A nanobody against a betaproteobacterial AraC family transcriptional regulator

The nanobody covers a patch of strand and the neighboring loops on an AraC family transcriptional regulator from Betaproteobacteria. The strands present aspartates and arginines, while the loops add histidines, prolines and other nonpolar side chains. All structures here are modeled, and every effect on binding is a prediction drawn from them, not a measurement.

Target sequence, possibly one domain of the protein: MSKLTFDEFRATALARGFDDVLERHWEPLTVLDTHVHPFSLQALVVSGELWLSVGGITRHLRAGDPFELDFEVPHAERYGPEGATYWVARRVSVAAQAGTPPAA

Starting nanobody: QVQLQESGGGLVQAGGSLRLSCAASRSNTDGFDMNWYRQPPGMQRELVATIFVTDTTVYADSVKGRFTISRDRARNTVYLQMNSLKPEDTGVYYCNAYNLGGSPPSDQFYWGQGTQVTVSS

Predicted starting complex, target first:
Amino acid sequence: MSKLTFDEFRATALARGFDDVLERHWEPLTVLDTHVHPFSLQALVVSGELWLSVGGITRHLRAGDPFELDFEVPHAERYGPEGATYWVARRVSVAAQAGTPPAA
Amino acid sequence: QVQLQESGGGLVQAGGSLRLSCAASRSNTDGFDMNWYRQPPGMQRELVATIFVTDTTVYADSVKGRFTISRDRARNTVYLQMNSLKPEDTGVYYCNAYNLGGSPPSDQFYWGQGTQVTVSS
Repeated sequence: MSKLTFDEFRATALARGFDDVLERHWEPLTVLDTHVHPFSLQALVVSGELWLSVGGITRHLRAGDPFELDFEVPHAERYGPEGATYWVARRVSVAAQAGTPPAA
Repeated sequence: QVQLQESGGGLVQAGGSLRLSCAASRSNTDGFDMNWYRQPPGMQRELVATIFVTDTTVYADSVKGRFTISRDRARNTVYLQMNSLKPEDTGVYYCNAYNLGGSPPSDQFYWGQGTQVTVSS
């Protein structure tokens, strides 16, 4: 049984204290410029490929490769010619600050 | 592109209830996480509740059991039901939408203007 299912990934992530688990699909050649998000994550690439850049270091991620990002770590992504799919578990920080509201 | 407008704030006695609404326009928010933040007087803004794109919910410890976030996808609206209100719940409440697919960063987060909630003892 070498093949993990989404339901197994989800159950394990929830047991470890993650709040939310979903499958993400990315179109071929998608580019996401440097950004952050108000949650931490652990993910598993299940098909395709992406390049994840954190702190000037780029990792090439393919099916079977895990990755993680801590709360509000800046990162950029680009996706291969077949796109990619990954499963991702997310955990929201109660101390999160998502920026200043627009001026009145 | 998404515009968010909060409503339902006001002055209420301790122990009372309020229901905040966050109406979204110009685009639906089905693919978004929706959040409520609050900023107490003289303090930093803090997360109150999240409803993820999966409809899973998370709450700050200070509001668990008293506040409920919900989403009406047909109306493109998110609610915050606030029960058993306390003076420490006083603050400006902001609706926030996080677009999971957003890029560049300016397309990731959308904020409402805020609605004042004042809880008197």

Residues are numbered sequentially along each chain, not by an antibody scheme. At the start, the binder's CDR1 reaches target Arg90, CDR2 lies over target Asp19 and Asp20, and CDR3 spans target Arg24 and the loop from His35 to Phe39. Each round makes replacements in the running best, initially the starting nanobody.

Round 1. The binder bearing Pro104 to Arg is predicted to engage the target as tightly as the running best does. Neither side chain makes a lasting contact from this CDR3 position, so the new charge apparently finds no partner. The replacement is not kept.

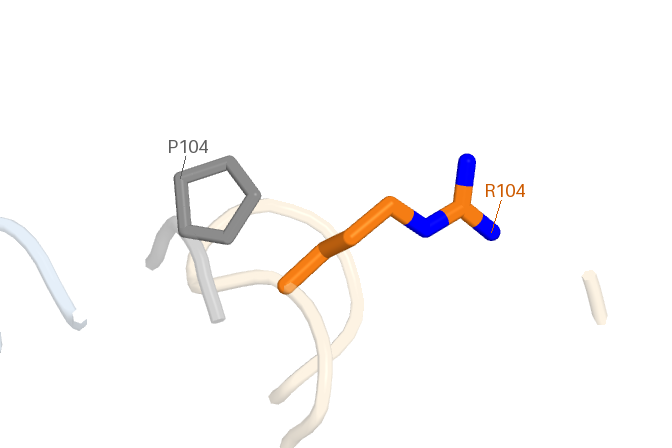
Pro104 to Arg, with the old binder laid onto the new pose and the old side chain gray, the new one orange and no target residue (blue in close-ups) near enough to draw. Here and below, any dashes link polar atoms that lie close in one sampled model; only those that persist from model to model count as bonds in the text.

Round 2. It would seem from the model that Gly101 to Ala leaves affinity where it was. Both residues only graze target Arg24, so this part of CDR3 seems to accept a methyl group without using it. Gly101 stays.

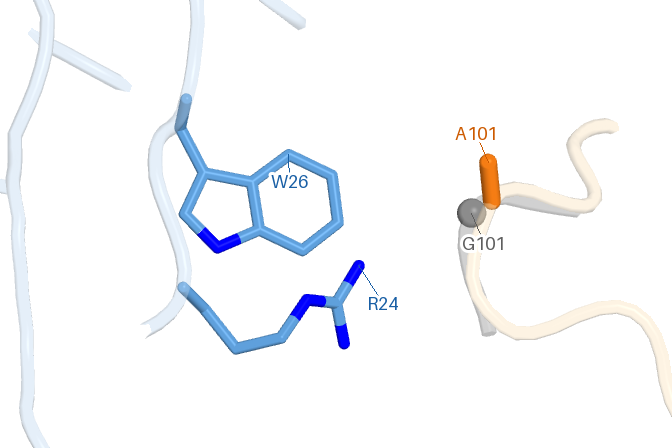
Gly101 to Ala, with target Arg24 and Trp26.

Round 3. With Asp33 to Leu and Val53 to Tyr, the binder is predicted to hold the target far less firmly, and no reliable pose emerges. Binder Asp33, in CDR1, forms a salt bridge with target Arg90 that leucine cannot make. Val53, in CDR2, just brushes target Leu22 and Arg90, where tyrosine may be too bulky. Either could be responsible, and neither is kept.

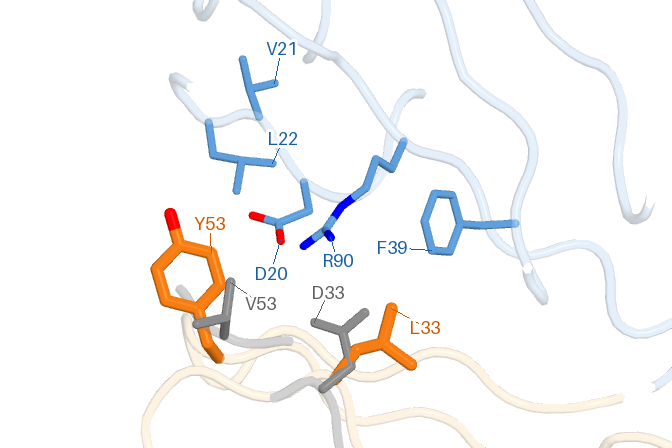
Val53 to Tyr and Asp33 to Leu, with target Asp20, Val21, Leu22, Phe39 and Arg90.

Round 4. If Leu100 is changed to Pro and Gln108 to Glu, both in CDR3, the binder is expected to bind worse. Leu100 rests against target Arg24 and hydrogen bonds to it through the backbone, whereas proline only skims target Arg24, Trp26 and Arg90. Glu108 loses the glutamine's packing on target His35. Both losses could contribute, and the pair is dropped.

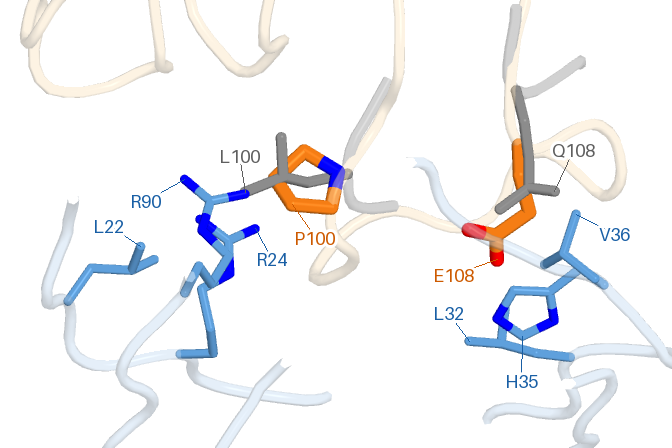
Leu100 to Pro and Gln108 to Glu, with target Leu22, Arg24, Leu32, His35, Val36 and Arg90.

Round 5. The binder bearing Phe109 to Arg outperforms the running best in predicted binding. Phenylalanine at this CDR3 position lies against target Pro38. Arginine preserves that contact and adds a salt bridge to target Glu72, which probably explains the gain: its long stem can pack while its charged tip reaches the acid. This design becomes the running best.

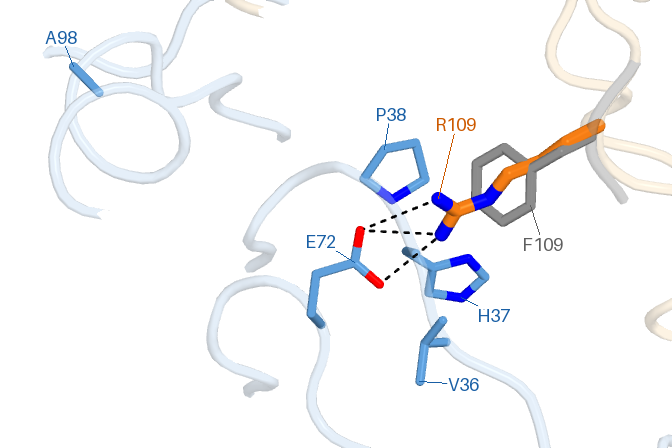
Phe109 to Arg, with target Val36, His37, Pro38, Glu72 and Ala98.

Round 6. The binder bearing Leu100 to Tyr is predicted to engage the target as tightly as the running best does. Tyrosine retains the backbone hydrogen bond to target Arg24 and the packing on Arg24 and Arg90. It also hydrogen bonds further to Arg24 and reaches target His37 and Phe39. The contacts do not explain why this brings no gain, and Leu100 stays.

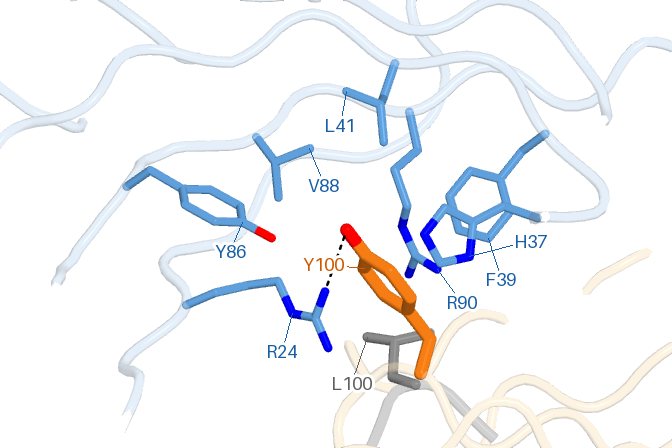
Leu100 to Tyr, with target Arg24, His37, Phe39, Leu41, Tyr86, Val88 and Arg90.

Round 7. It would seem that Thr56 to Ser with Thr57 to Ile, both in CDR2, leaves predicted affinity higher. Serine keeps the threonine's hydrogen bond to target Asp20 and now packs against it too, perhaps because the smaller side chain sits closer. Position 57 has no stable contact before or after, though it could influence the loop's shape. Neither can be credited alone, and both enter the running best.

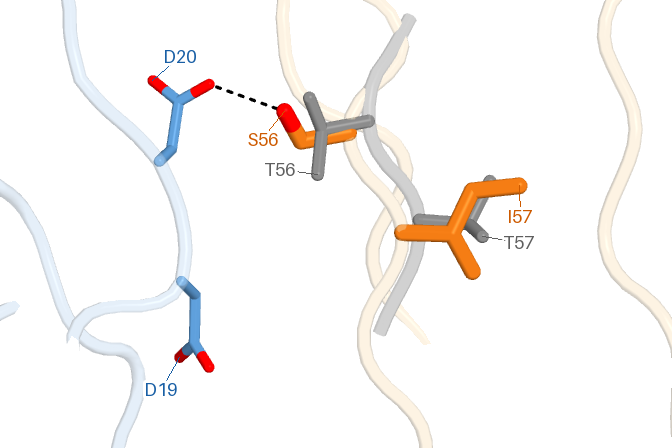
Thr56 to Ser and Thr57 to Ile, with target Asp19 and Asp20.

Round 8. With Pro104 to Arg and Ser106 to Pro in CDR3, the modeled binder holds the target just as firmly. In the running best, Pro104 now lies against target Leu32 and His35; arginine only grazes Leu32, and position 106 stays clear of the target. The pose shifts, with binder Gly101 gaining a backbone hydrogen bond to target Arg24 and binder Arg109 losing one it has formed to the backbone of target Val36. These changes may offset each other, and the pair is not kept.

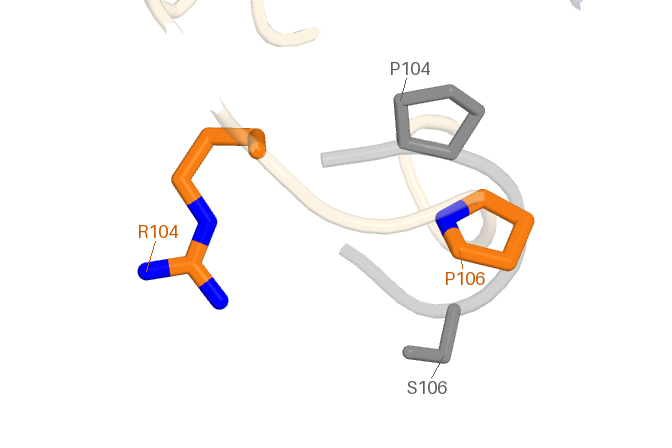
Pro104 to Arg and Ser106 to Pro, with the old binder laid onto the new pose and no target residue near enough to draw.

Round 9. If Ser103 is changed to Gly and Arg109 to Glu, the binder is expected to bind worse. Glutamate gives up the arginine's contacts with target Val36, Pro38 and Glu72, and Glu72 may repel it. Gly103 brushes target Leu32, where serine made no lasting contact. Elsewhere, binder Tyr98 gains a hydrogen bond to the target Val36 backbone and binder Leu100 meets target Phe39, while binder Pro104 leaves target His35. The charge reversal is the likelier cause, though it is not isolated. Neither replacement is kept.

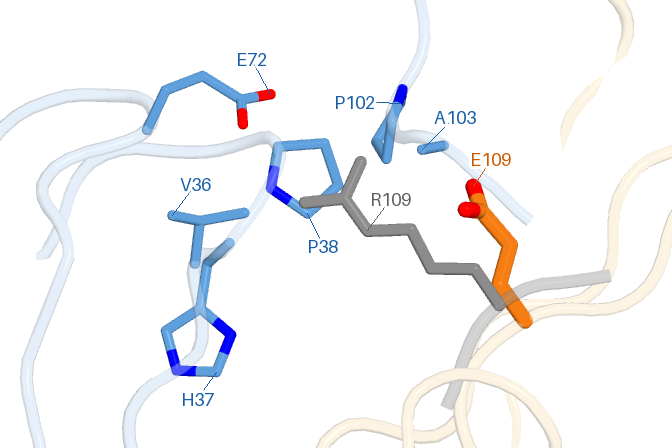
Arg109 to Glu, with target Val36, His37, Pro38, Glu72, Pro102 and Ala103.

Round 10. The binder bearing Ser106 to Pro alone performs like the running best in predicted binding. Unlike serine, the proline settles against target Leu32 and His35, but the pose shifts and binder Pro104 loses His35. Binder Gly101 again gains a backbone hydrogen bond to target Arg24. CDR3 appears to trade one arrangement for another of similar value, and Ser106 stays.

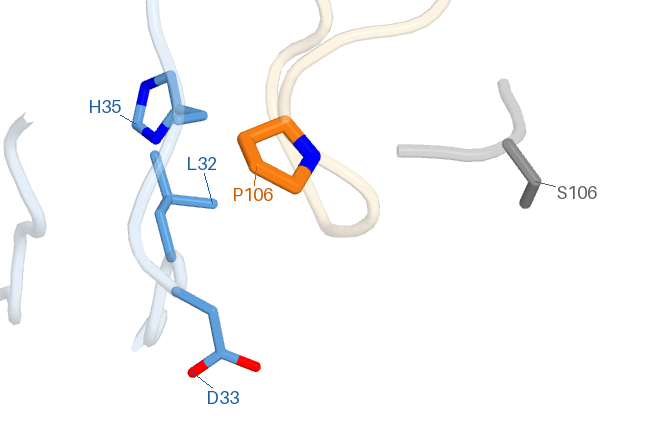
Ser106 to Pro, with the old binder laid onto the new pose, beside target Leu32, Asp33 and His35.

Round 11. The binder bearing Ser56 to Phe is predicted to engage the target far less tightly than the running best does, and cannot be placed with confidence. Serine, like threonine before it, offers a hydroxyl to target Asp20. Phenylalanine offers none and would put a large nonpolar ring beside the carboxylate, so the site seems to need something small and polar. Ser56 stays.

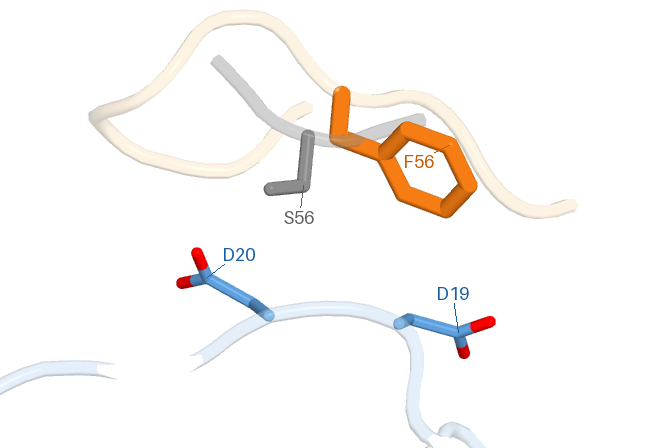
Ser56 to Phe, with target Asp19 and Asp20.

Round 12. It would seem that Asp33 to Glu with Arg109 to Val leaves predicted affinity far lower, with no dependable pose. Glutamate keeps the charge, but its extra length may misalign the salt bridge to target Arg90. Valine cannot reproduce the arginine's bonds to target Glu72 and Val36. The two effects cannot be separated, and both replacements are dropped.

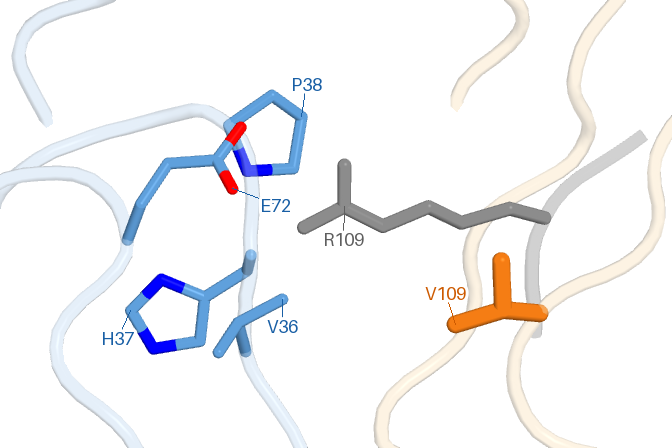
Arg109 to Val, with target Val36, His37, Pro38 and Glu72.

Round 13. With Asp33 to Arg and Tyr98 to Lys, the binder is predicted to hold the target far less firmly, and its placement is uncertain. Arginine would face target Arg90 with a like charge in place of a salt bridge. Lysine removes the CDR3 ring that lies against target His37, Pro38 and Phe39. Either could be damaging, and neither is kept.

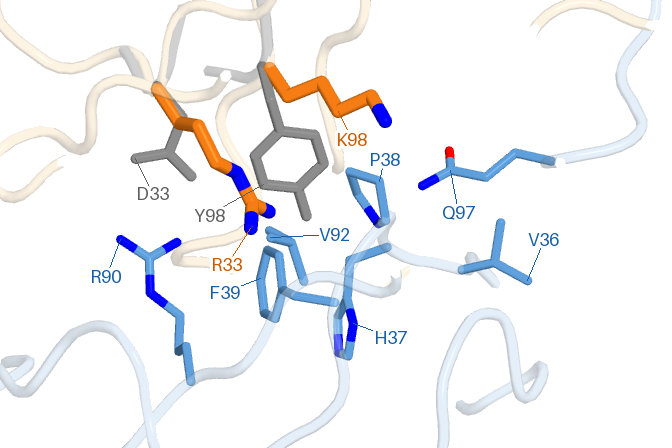
Tyr98 to Lys and Asp33 to Arg, with the variant laid onto the earlier design's pose, beside target Val36, His37, Pro38, Phe39, Arg90, Val92 and Gln97.

Round 14. If Phe52 is changed to Pro and Tyr59 to Asp, both in CDR2, the binder is expected to bind far worse, and no trustworthy pose is found. Phe52 spans target Asp19, Asp20, Arg90 and Val92, while Tyr59 only skims target Val94. Losing the Phe52 ring looks the larger cost, but either replacement could also disturb the binder's fold. Both are dropped.

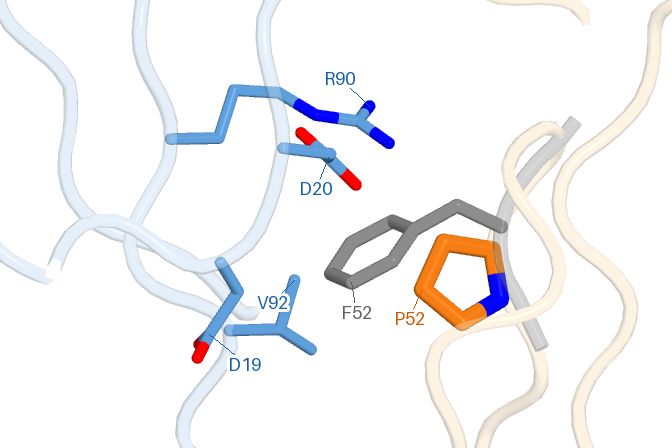
Phe52 to Pro, with target Asp19, Asp20, Arg90 and Val92.

Round 15. The binder bearing Arg109 to Thr underperforms the running best in predicted binding. Threonine loses the salt bridge to target Glu72, the hydrogen bond to the Val36 backbone and the packing on Pro38. This single replacement supports the inference that the position benefits from both length and positive charge. Arg109 stays.

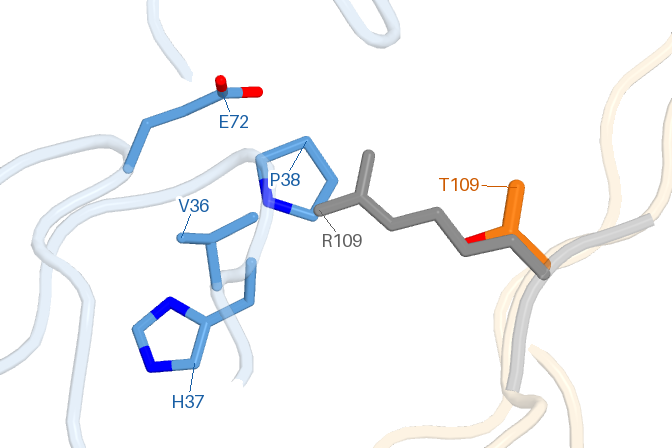
Arg109 to Thr, with target Val36, His37, Pro38 and Glu72.

Round 16. The binder bearing Val58 to His and Pro104 to Asn is predicted to engage the target as tightly as the running best does. In CDR2, histidine keeps the valine's packing on target Asp19 and Val92 and adds a hydrogen bond to Asp19. Asparagine gives up the proline's contacts with target Leu32 and His35. The effects may cancel or may both be small, and the pair is not kept.

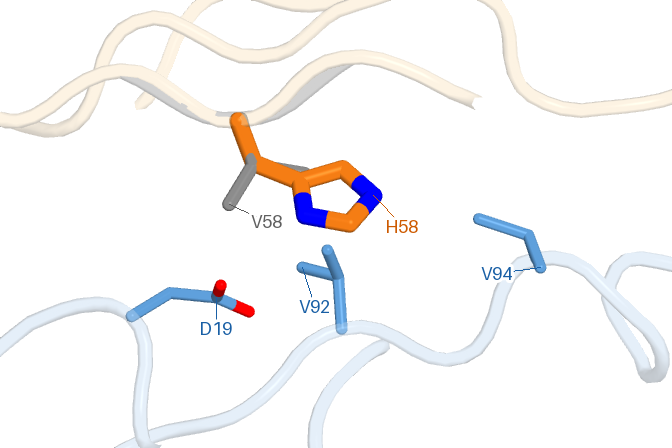
Val58 to His, with target Asp19, Val92 and Val94.

The best design overall is that of round 7, carrying Thr56 to Ser, Thr57 to Ile and Phe109 to Arg. It is predicted to bind far better than the starting nanobody, and its interface is modeled with confidence.

Final nanobody: QVQLQESGGGLVQAGGSLRLSCAASRSNTDGFDMNWYRQPPGMQRELVATIFVTDSIVYADSVKGRFTISRDRARNTVYLQMNSLKPEDTGVYYCNAYNLGGSPPSDQRYWGQGTQVTVSS

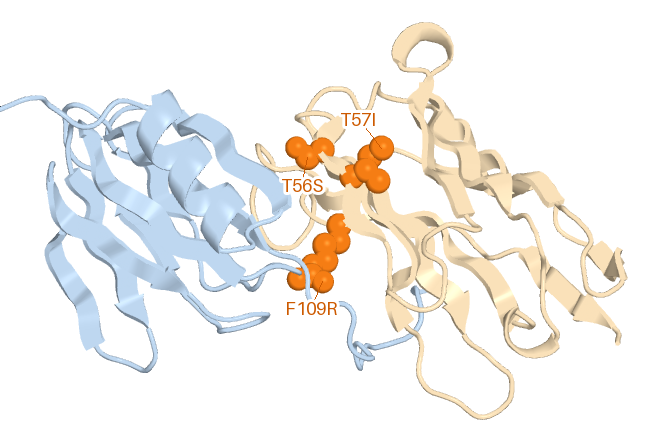
The final complex, with the target pale blue, the binder pale orange and the side chains that differ from the start as orange spheres.

Against this target, the predictions favor a long, positive side chain at binder position 109, reaching past target Pro38 to Glu72. They also favor a small hydroxyl side chain at 56, which joins binder Thr54 in hydrogen bonding to target Asp20; the best design pairs Ser56 with Ile57.

The predictions further favor keeping binder Asp33 opposite target Arg90, Phe52 over target Asp19, Asp20, Arg90 and Val92, and Tyr98 against target His37 to Phe39, although these are only ever replaced alongside another residue. At binder position 100, leucine and tyrosine both preserve the backbone bond to target Arg24. Binder positions 101, 104 and 106 tolerate the replacements tried, as does 58 in a pair. What the models disfavor is a bulky nonpolar ring at 56, a short or acidic side chain at 109 and, less certainly, proline at 52 or 100 and any departure from aspartate at 33.